Engineer: The target is the flagellar protein FliT from Enterobacterales: MYGLPPLLQAYHQVLALSERMRDLAQQEQWEALIALEVDYLTAVSNTAQLMSPSEPTPAQQNQLRQIIQQILGNEAEVKKQLQARMDELRQLIGNGNRQQALSHAYGQFTGEILLPGEHL

The starting nanobody, numbered sequentially along its chain, is: QLQLVESGGGLVQPGGSLRLSCEASGFIFELFDMGWYRQAPGKQRELVAFISTSGSTIYADSVKGRFTISRDNAKNTVYLQMNSLRPEDTAIYYCAARVPLFGSNKIYWGKGTPVTVSS

Modelled complex:
């Protein structure tokens, strides 16, 4: 009975990528941040595919909770920095190519609620 | 294994009330957004109510003021209080869970609990 170490590994990969994304956003390295999009979304997808058949122990639950809470904090920081940069570019440049790339990354990172008619 | 188990469905007269429960196991409940969906015969599954990890809620227009979603993280349970039930509320009701990570589109579904509103 196993499956939890691979799941913990998958979440650690998401965490590592989210920390890189946070650092890049804070350093205003926007092209590098956008270049991580596919890797990040792939890593997130892997966590869904590796959902364990066994119930985690309290210690394993605590590890997963801590990792996921850190990921969510990093995502909140990236979202804040992306929004601030998009607002700055809208004021200065309008709908330029760089603004379009950031807007696309924002949409991919923050997601949409399912389908247009299924808002949450 | 992640599991969502609904209960509390049944037959009820128009104007009546039901309380649905969904107990979750196999994941860290407080980190998931939760929701209730329903599917009437021959129709697409539709969102009924949503509750975020922080307790923020959203309702379908057709149920606003009649239905209330709530969650109890200590019991790993999400609830749907359904009041003033109408025949058009007849459906199979499904519990749903989602991790609110960037780009996460995976929804985990329960098996559903039937609700019939008829005299």
């Amino acid at each position: 009975m196993y499956g939890l170490p691979p799941l913990l590994q998958a979440y650690h990969q998401v965490l590592a990528l989210s920390e890189r994304m946070r650092d890049l956003a804070q350093q205003e390295q926007w092209e590098a941040l956008i270049a991580l999009e596919v890797d990040y979304l792939t890593a997130v997808s892997n966590t869904a595919q590796l959902m364990s058949p066994s119930e985690p122990t309290p210690a394993q639950q605590n590890q997963l909770r801590q990792i996921i809470q850190q990921i969510l904090g990093n995502e909140a920081e990236v979202k804040k920095q992306l929004q601030a940069r998009m607002d700055e570019l809208r004021q200065l440049i309008g709908n330029g190519n760089r603004q379009q790339a950031l807007s696309h990354a924002y949409g991919q990172f923050t997601g949409e609620i399912l389908l247009p008619g299924e808002h949450l | 294994q992640l599991q969502l188990v609904e209960s509390g469905g049944g037959l009820v007269q128009p104007g009546g009330s039901l309380r649905l429960s969904c107990e979750a196991s196999g994941f860290i409940f407080e980190l998931f957004d939760m929701g209730w969906y329903r599917q009437a015969p021959g129709k697409q599954r539709e969102l009924v109510a949503f509750i975020s990890t922080s307790g923020s809620t959203i309702y379908a227009d057709s149920v606003k003021g009649r239905f209330t979603i709530s969650r109890d993280n200590a019991k790993n349970t999400v609830y749907l209080q359904m009041n003033s039930l109408r025949p058009e509320d007849t459906a199979i009701y499904y519990c749903a869970a989602r991790v609110p990570l960037f780009g996460s589109n995976k929804i985990y579904w329960g098996k559903g609990t039937p609700v019939t509103v008829s005299s």

Analyst: All structures and effects on binding here are a model's predictions, presumably reasonable but not measured.

Engineer: What does I28P+F102P do to the nanobody?

Analyst: It is predicted to be harmful. In the parent, binder Ile28 in CDR1 rests against target Gln61, Leu64 and Arg65. Binder Phe102 in CDR3 nestles among target Met21, Tyr40, Glu75, Val78, Phe109 and Thr110, and its backbone hydrogen-bonds to Glu75. The variant has no reliable pose, but proline lacks a backbone NH and could forfeit that bond.

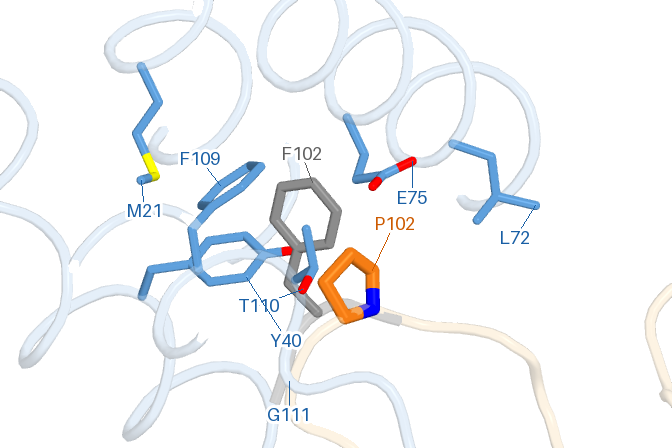
F102P is shown with the old side chain in gray, the new in orange, and target residues including Met21, Tyr40 and Glu75 in blue. Throughout, dashed lines are the polar contacts of just the one model drawn; a bond that most other predictions lack is treated as absent in the text.

Engineer: How about I28E+F50L?

Analyst: Predicted affinity decreases sharply, and the binder's placement becomes uncertain. Glutamate may sit poorly beside the target's nonpolar Leu64. Binder Phe50 in CDR2 has no consistent target contact, though its replacement could also contribute.

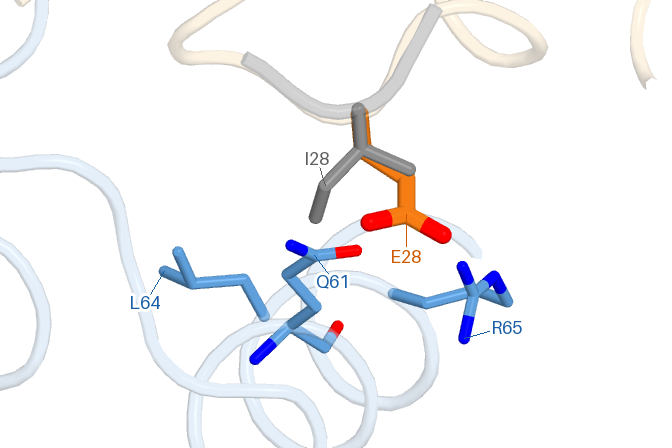
I28E is overlaid on the parent's pose beside target Gln61, Leu64 and Arg65.

Engineer: And L101R+G103Q, both in CDR3?

Analyst: That pair is predicted to be very harmful. Binder Leu101 lies on a hydrophobic patch of target Val44, Ile71 and Leu72, while binder Gly103 grazes target Leu41, Gln108 and Phe109. With no dependable new pose, I can only infer a cost from burying a charge or losing glycine's flexibility.

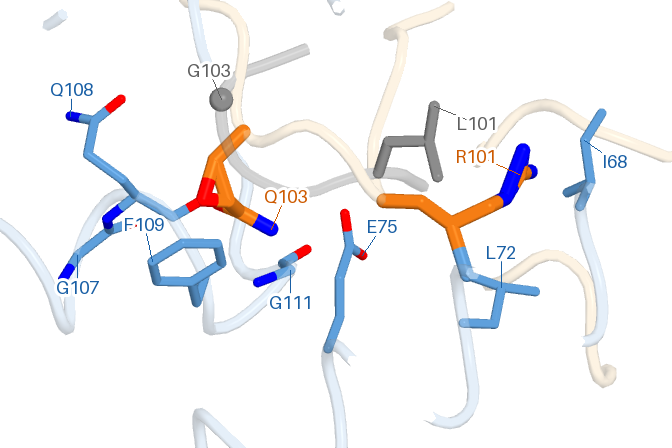
L101R+G103Q appears with target Ile68, Leu72, Glu75 and Phe109.

Engineer: What happens with L101Y+Y108V?

Analyst: There is a large decrease in predicted affinity, and the new contacts are unresolved. Tyrosine may be too bulky or polar for that hydrophobic patch, and shrinking binder Tyr108 could sacrifice its contact with target Met51.

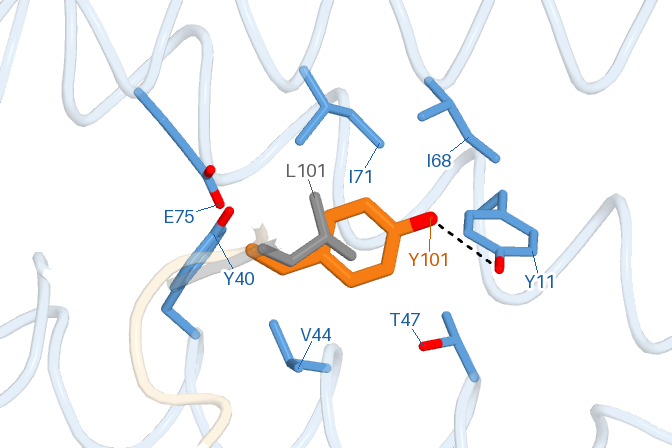
L101Y is shown among target Tyr11, Tyr40, Val44 and Ile71.

Engineer: How does S104W+N105Y fare?

Analyst: It is predicted to be strongly harmful. In the parent's CDR3, Ser104 only brushes target Val44, and binder Asn105 has no regular partner. The variant cannot be placed reliably; perhaps adjacent large rings crowd the interface or reshape the loop.

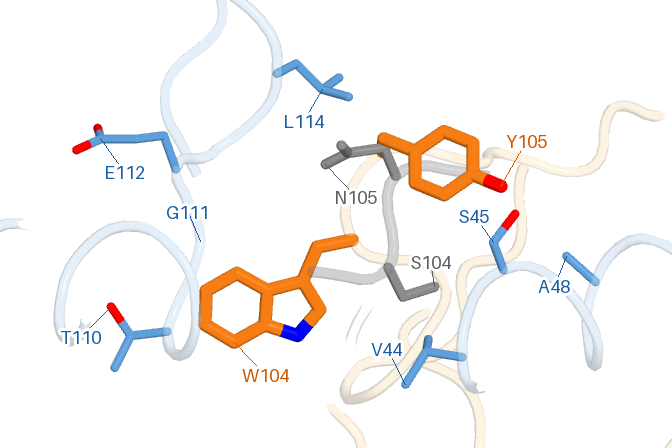
S104W+N105Y is laid onto the parent's pose near target Val44, Ala48 and Thr110.

Engineer: What about I28L+F102E?

Analyst: Predicted affinity decreases steeply, leaving no trustworthy pose. Glutamate removes the binder's ring from target Tyr40 and would bring negative charge near target Glu75. Repulsion is plausible, though the altered branching at binder position 28 may matter too.

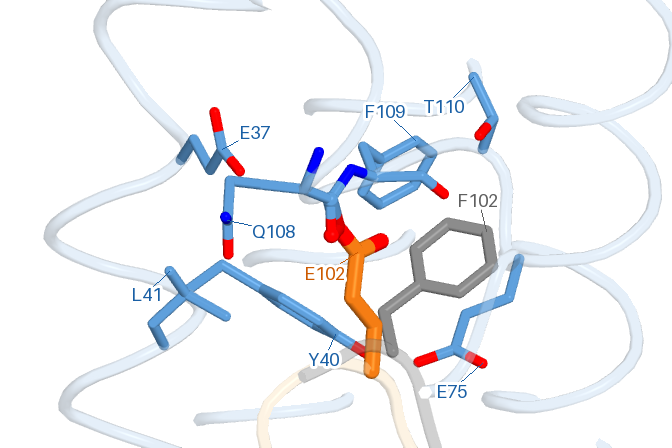
F102E appears with target Glu37, Tyr40, Glu75 and Phe109.

Engineer: And F102P alone?

Analyst: This replacement is predicted to be very harmful. Its pose is unsettled, but losing both the ring's packing and the backbone bond to target Glu75 would explain the result. The first round's loss is milder, suggesting that binder Pro28 is not the culprit there.

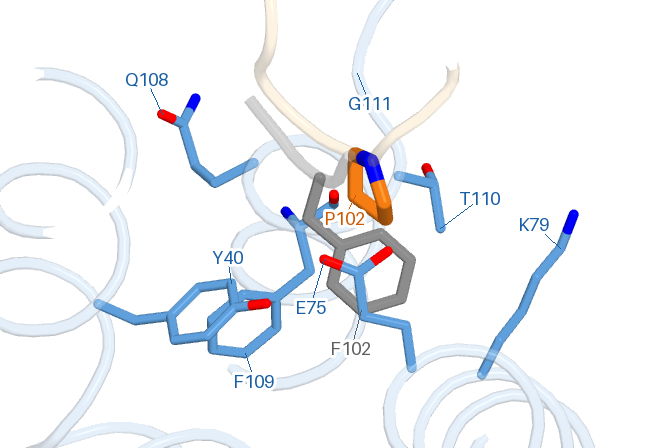
F102P is overlaid on the parent's pose beside target Tyr40, Glu75 and Phe109.

Engineer: What comes of I28Q+F50W?

Analyst: Predicted affinity decreases greatly, with no clear binding arrangement. Glutamine would put a polar amide where binder Ile28 meets target Leu64, while tryptophan could disturb the nanobody around position 50. This round cannot separate the two.

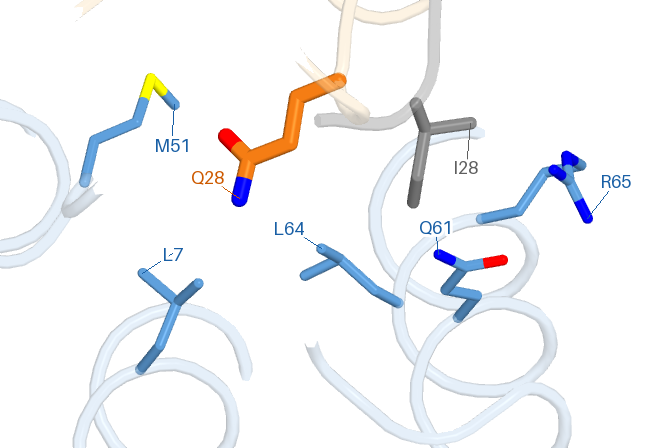
I28Q is shown with target Met51, Gln61, Leu64 and Arg65.

Engineer: What does F102L do?

Analyst: It is predicted to be harmful, though less so than proline alone. Leucine keeps the backbone NH but may cover target Tyr40 and Phe109 less well than the ring does. Its actual contacts remain uncertain.

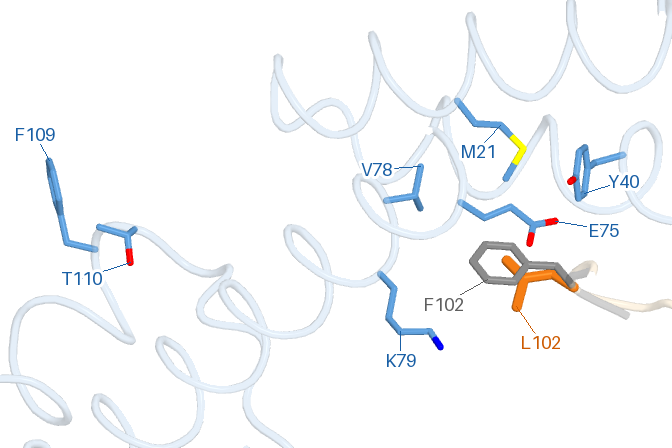
F102L appears among target Met21, Tyr40, Val78 and Phe109.

Engineer: How about L31Y+F50I?

Analyst: Predicted affinity decreases. Binder Leu31 in CDR1 fits against target Arg65 and Ile68, where tyrosine may be too large. No firm pose supports that idea, and the replacement at binder position 50 could share the blame.

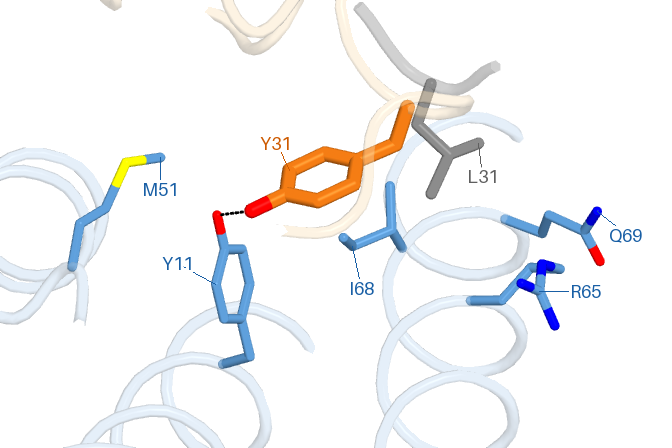
L31Y is shown beside target Arg65, Ile68 and Gln69.

Engineer: And I28M+E30Y?

Analyst: Together they are predicted to be highly harmful. Binder Glu30 forms a salt bridge with target Arg65, which neutral tyrosine cannot preserve. Methionine may also alter the neighboring packing, but the variant has no convincing pose to examine.

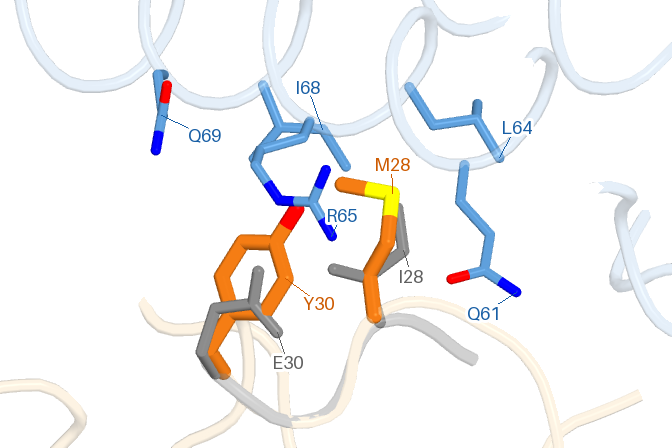
I28M+E30Y is laid onto the parent's pose near target Gln61, Leu64 and Arg65.

Engineer: What is the effect of I58T+F102L?

Analyst: Predicted affinity decreases, much as with F102L alone, and the placement is again doubtful. Binder Ile58 in CDR2 has no lasting target contact, so the lost ring at position 102 probably accounts for it.

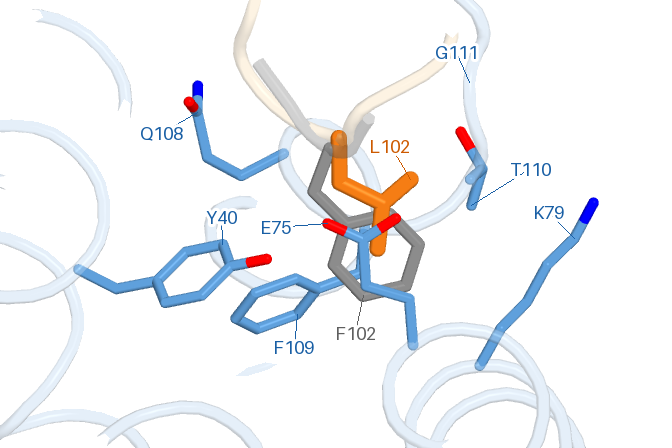
F102L appears with target Tyr40, Glu75, Lys79 and Phe109.

Engineer: What about I58N+F102R?

Analyst: This pair is predicted to be helpful, and the variant becomes the parent. Binder Arg102 retains packing against target Tyr40 and Phe109 and the backbone bond to Glu75, while adding a salbridge-forming charge that pairs with target Glu37. Its long stem seems to substitute for the ring while its tip suits the acidic surroundings. Binder Asn58 makes no steady contact, but binder Phe50 now meets target Leu115, so arginine cannot take sole credit.

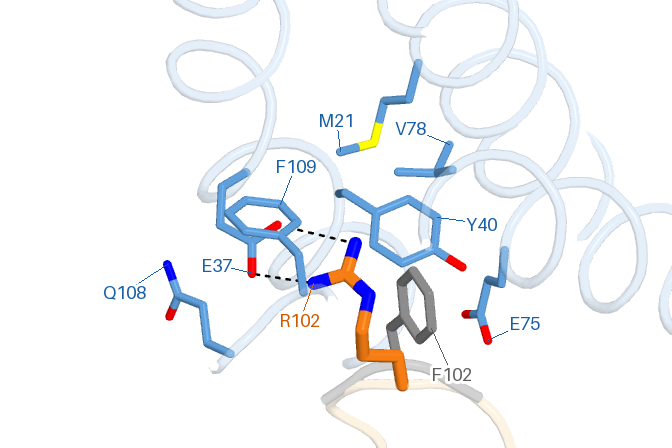
F102R is shown with target Glu37, Tyr40, Glu75 and Phe109.

Engineer: How does S104N do on that parent?

Analyst: Predicted affinity increases substantially, and the replacement is carried forward. Where serine only skims target Val44, binder Asn104 settles against it. Binder Leu101 also gains target Tyr11, while binder Phe50 loses a contact with target Pro116. A modestly larger side chain may fill a gap and seat CDR3 better.

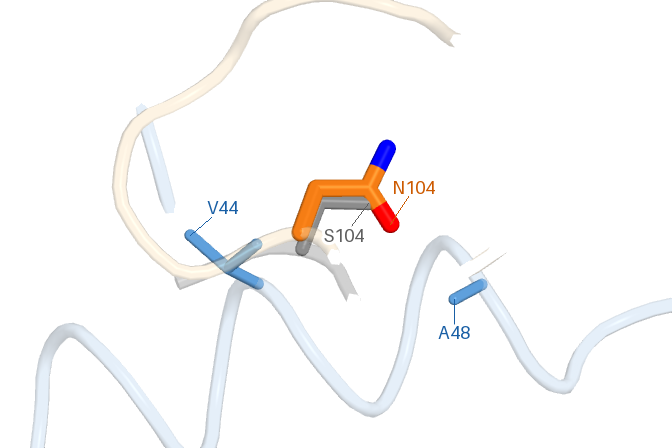
S104N appears beside target Val44 and Ala48.

Engineer: And K106F?

Analyst: It is predicted to be harmful, so binder Lys106 stays. Both side chains lie against target Ala48, and the contacts do not explain the difference.

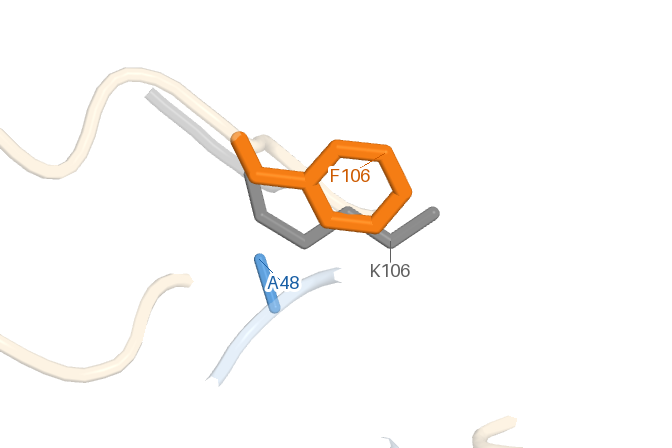
K106F is shown next to target Ala48.

Engineer: What happens with I28D+L31Q?

Analyst: Predicted affinity decreases sharply, and no reliable pose emerges. Both replacements put polar groups where CDR1 covers target Leu64, Arg65 and Ile68, probably giving up hydrophobic packing.

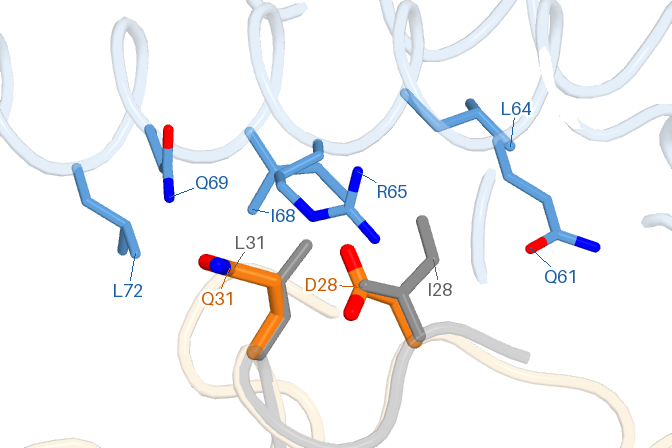
I28D+L31Q is overlaid on the parent's pose near target Leu64, Arg65 and Ile68.

Engineer: How about I28P+L101M?

Analyst: Predicted affinity increases, making this the new parent. Binder Pro28 keeps target Arg65 but gives up Gln61 and Leu64. Binder Met101 holds target Tyr11, Val44 and Ile71 but releases Leu72. Those losses do not explain a gain. Proline might stiffen CDR1, or flexible methionine might fit the patch better, but neither replacement is isolated.

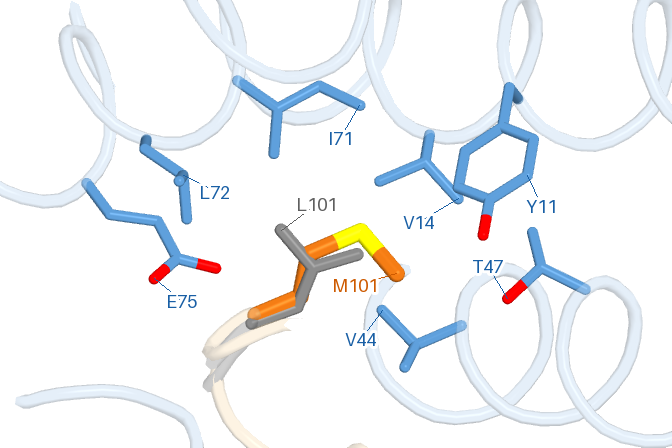
L101M appears among target Tyr11, Val44, Ile71 and Leu72.

Engineer: What does R102F+N104S do?

Analyst: Restoring those starting residues is predicted to be harmful, and the parent stands. Binder Phe102 contacts target Tyr40, Glu75, Phe109 and Thr110 and keeps the backbone bond, but the salt bridge to target Glu37 disappears. Binder Ser104 hardly reaches target Val44. New contacts from binder Phe27 to target Met51 and Pro56 apparently do not compensate.

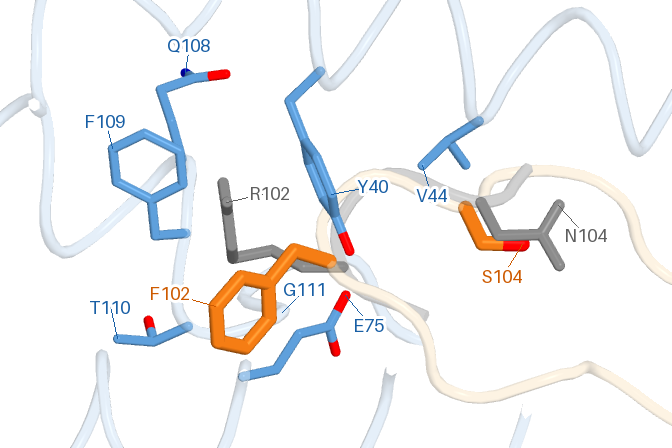
R102F+N104S is shown with target Tyr40, Val44, Glu75 and Phe109.

Engineer: And P28Y+R102V?

Analyst: Predicted affinity decreases greatly, and the binder adopts a different pose. Binder Tyr28 leaves target Arg65 for Tyr11, Val44, Thr47 and Ala48, with a backbone hydrogen bond to Tyr11. Binder Val102 touches target Leu41, losing the links to Glu37, Tyr40 and Glu75. Short, neutral valine probably cannot anchor CDR3, though tyrosine may also drive the shift.

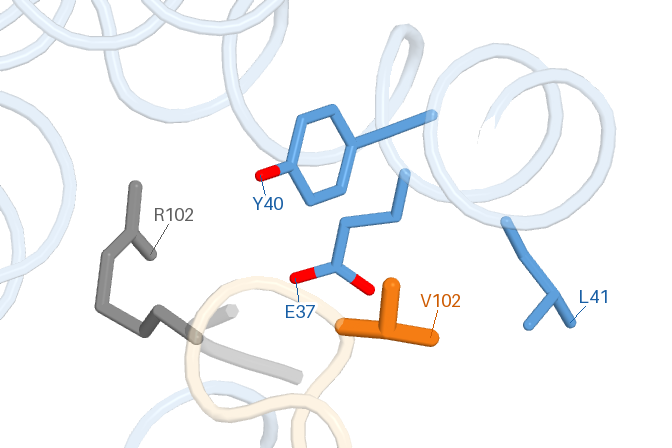
R102V is shown near target Glu37, Tyr40 and Leu41, with the parent laid onto the new pose.

Engineer: Which design is best overall?

Analyst: The one carrying I28P+I58N+L101M+F102R+S104N, with a confidently modelled interface and far higher predicted affinity than the start: QLQLVESGGGLVQPGGSLRLSCEASGFPFELFDMGWYRQAPGKQRELVAFISTSGSTNYADSVKGRFTISRDNAKNTVYLQMNSLRPEDTAIYYCAARVPMRGNNKIYWGKGTPVTVSS

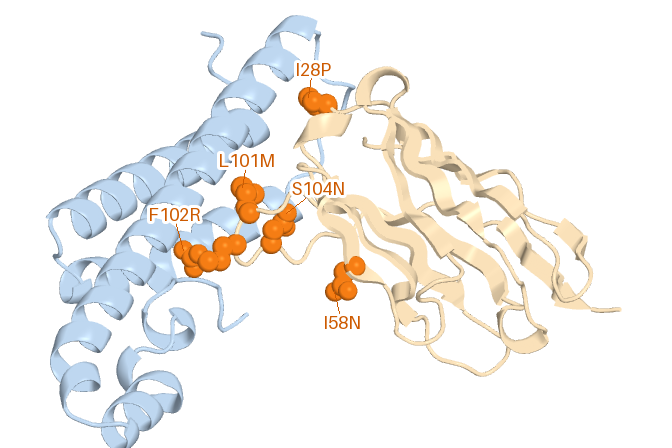
The whole complex shows the target in pale blue and the binder in pale orange, with side chains that differ from the start as orange spheres.

Engineer: What does this target want from a binder?

Analyst: In CDR3, the predictions favor a flexible hydrophobic residue such as Met101 against target Tyr11, Val44 and Ile71. They favor a long, positive Arg102 that pairs with target Glu37, lies on Tyr40 and bonds through its backbone to Glu75. Binder Asn104 against target Val44 is the clearest individual gain, and binder Lys106 is preferred over phenylalanine beside target Ala48. Binder Pro100 covers target Leu72.

In CDR1, they favor compact Pro28, acidic Glu30 and aliphatic Leu31 gathered around target Arg65, with binder Phe27 on target Leu64.

They argue against proline or leucine at binder position 102. On evidence from paired replacements only, they also disfavor glutamate or valine there, polar residues at 28 and 31, losing the acid at 30, arginine or tyrosine at 101, and large rings at 104 and 105.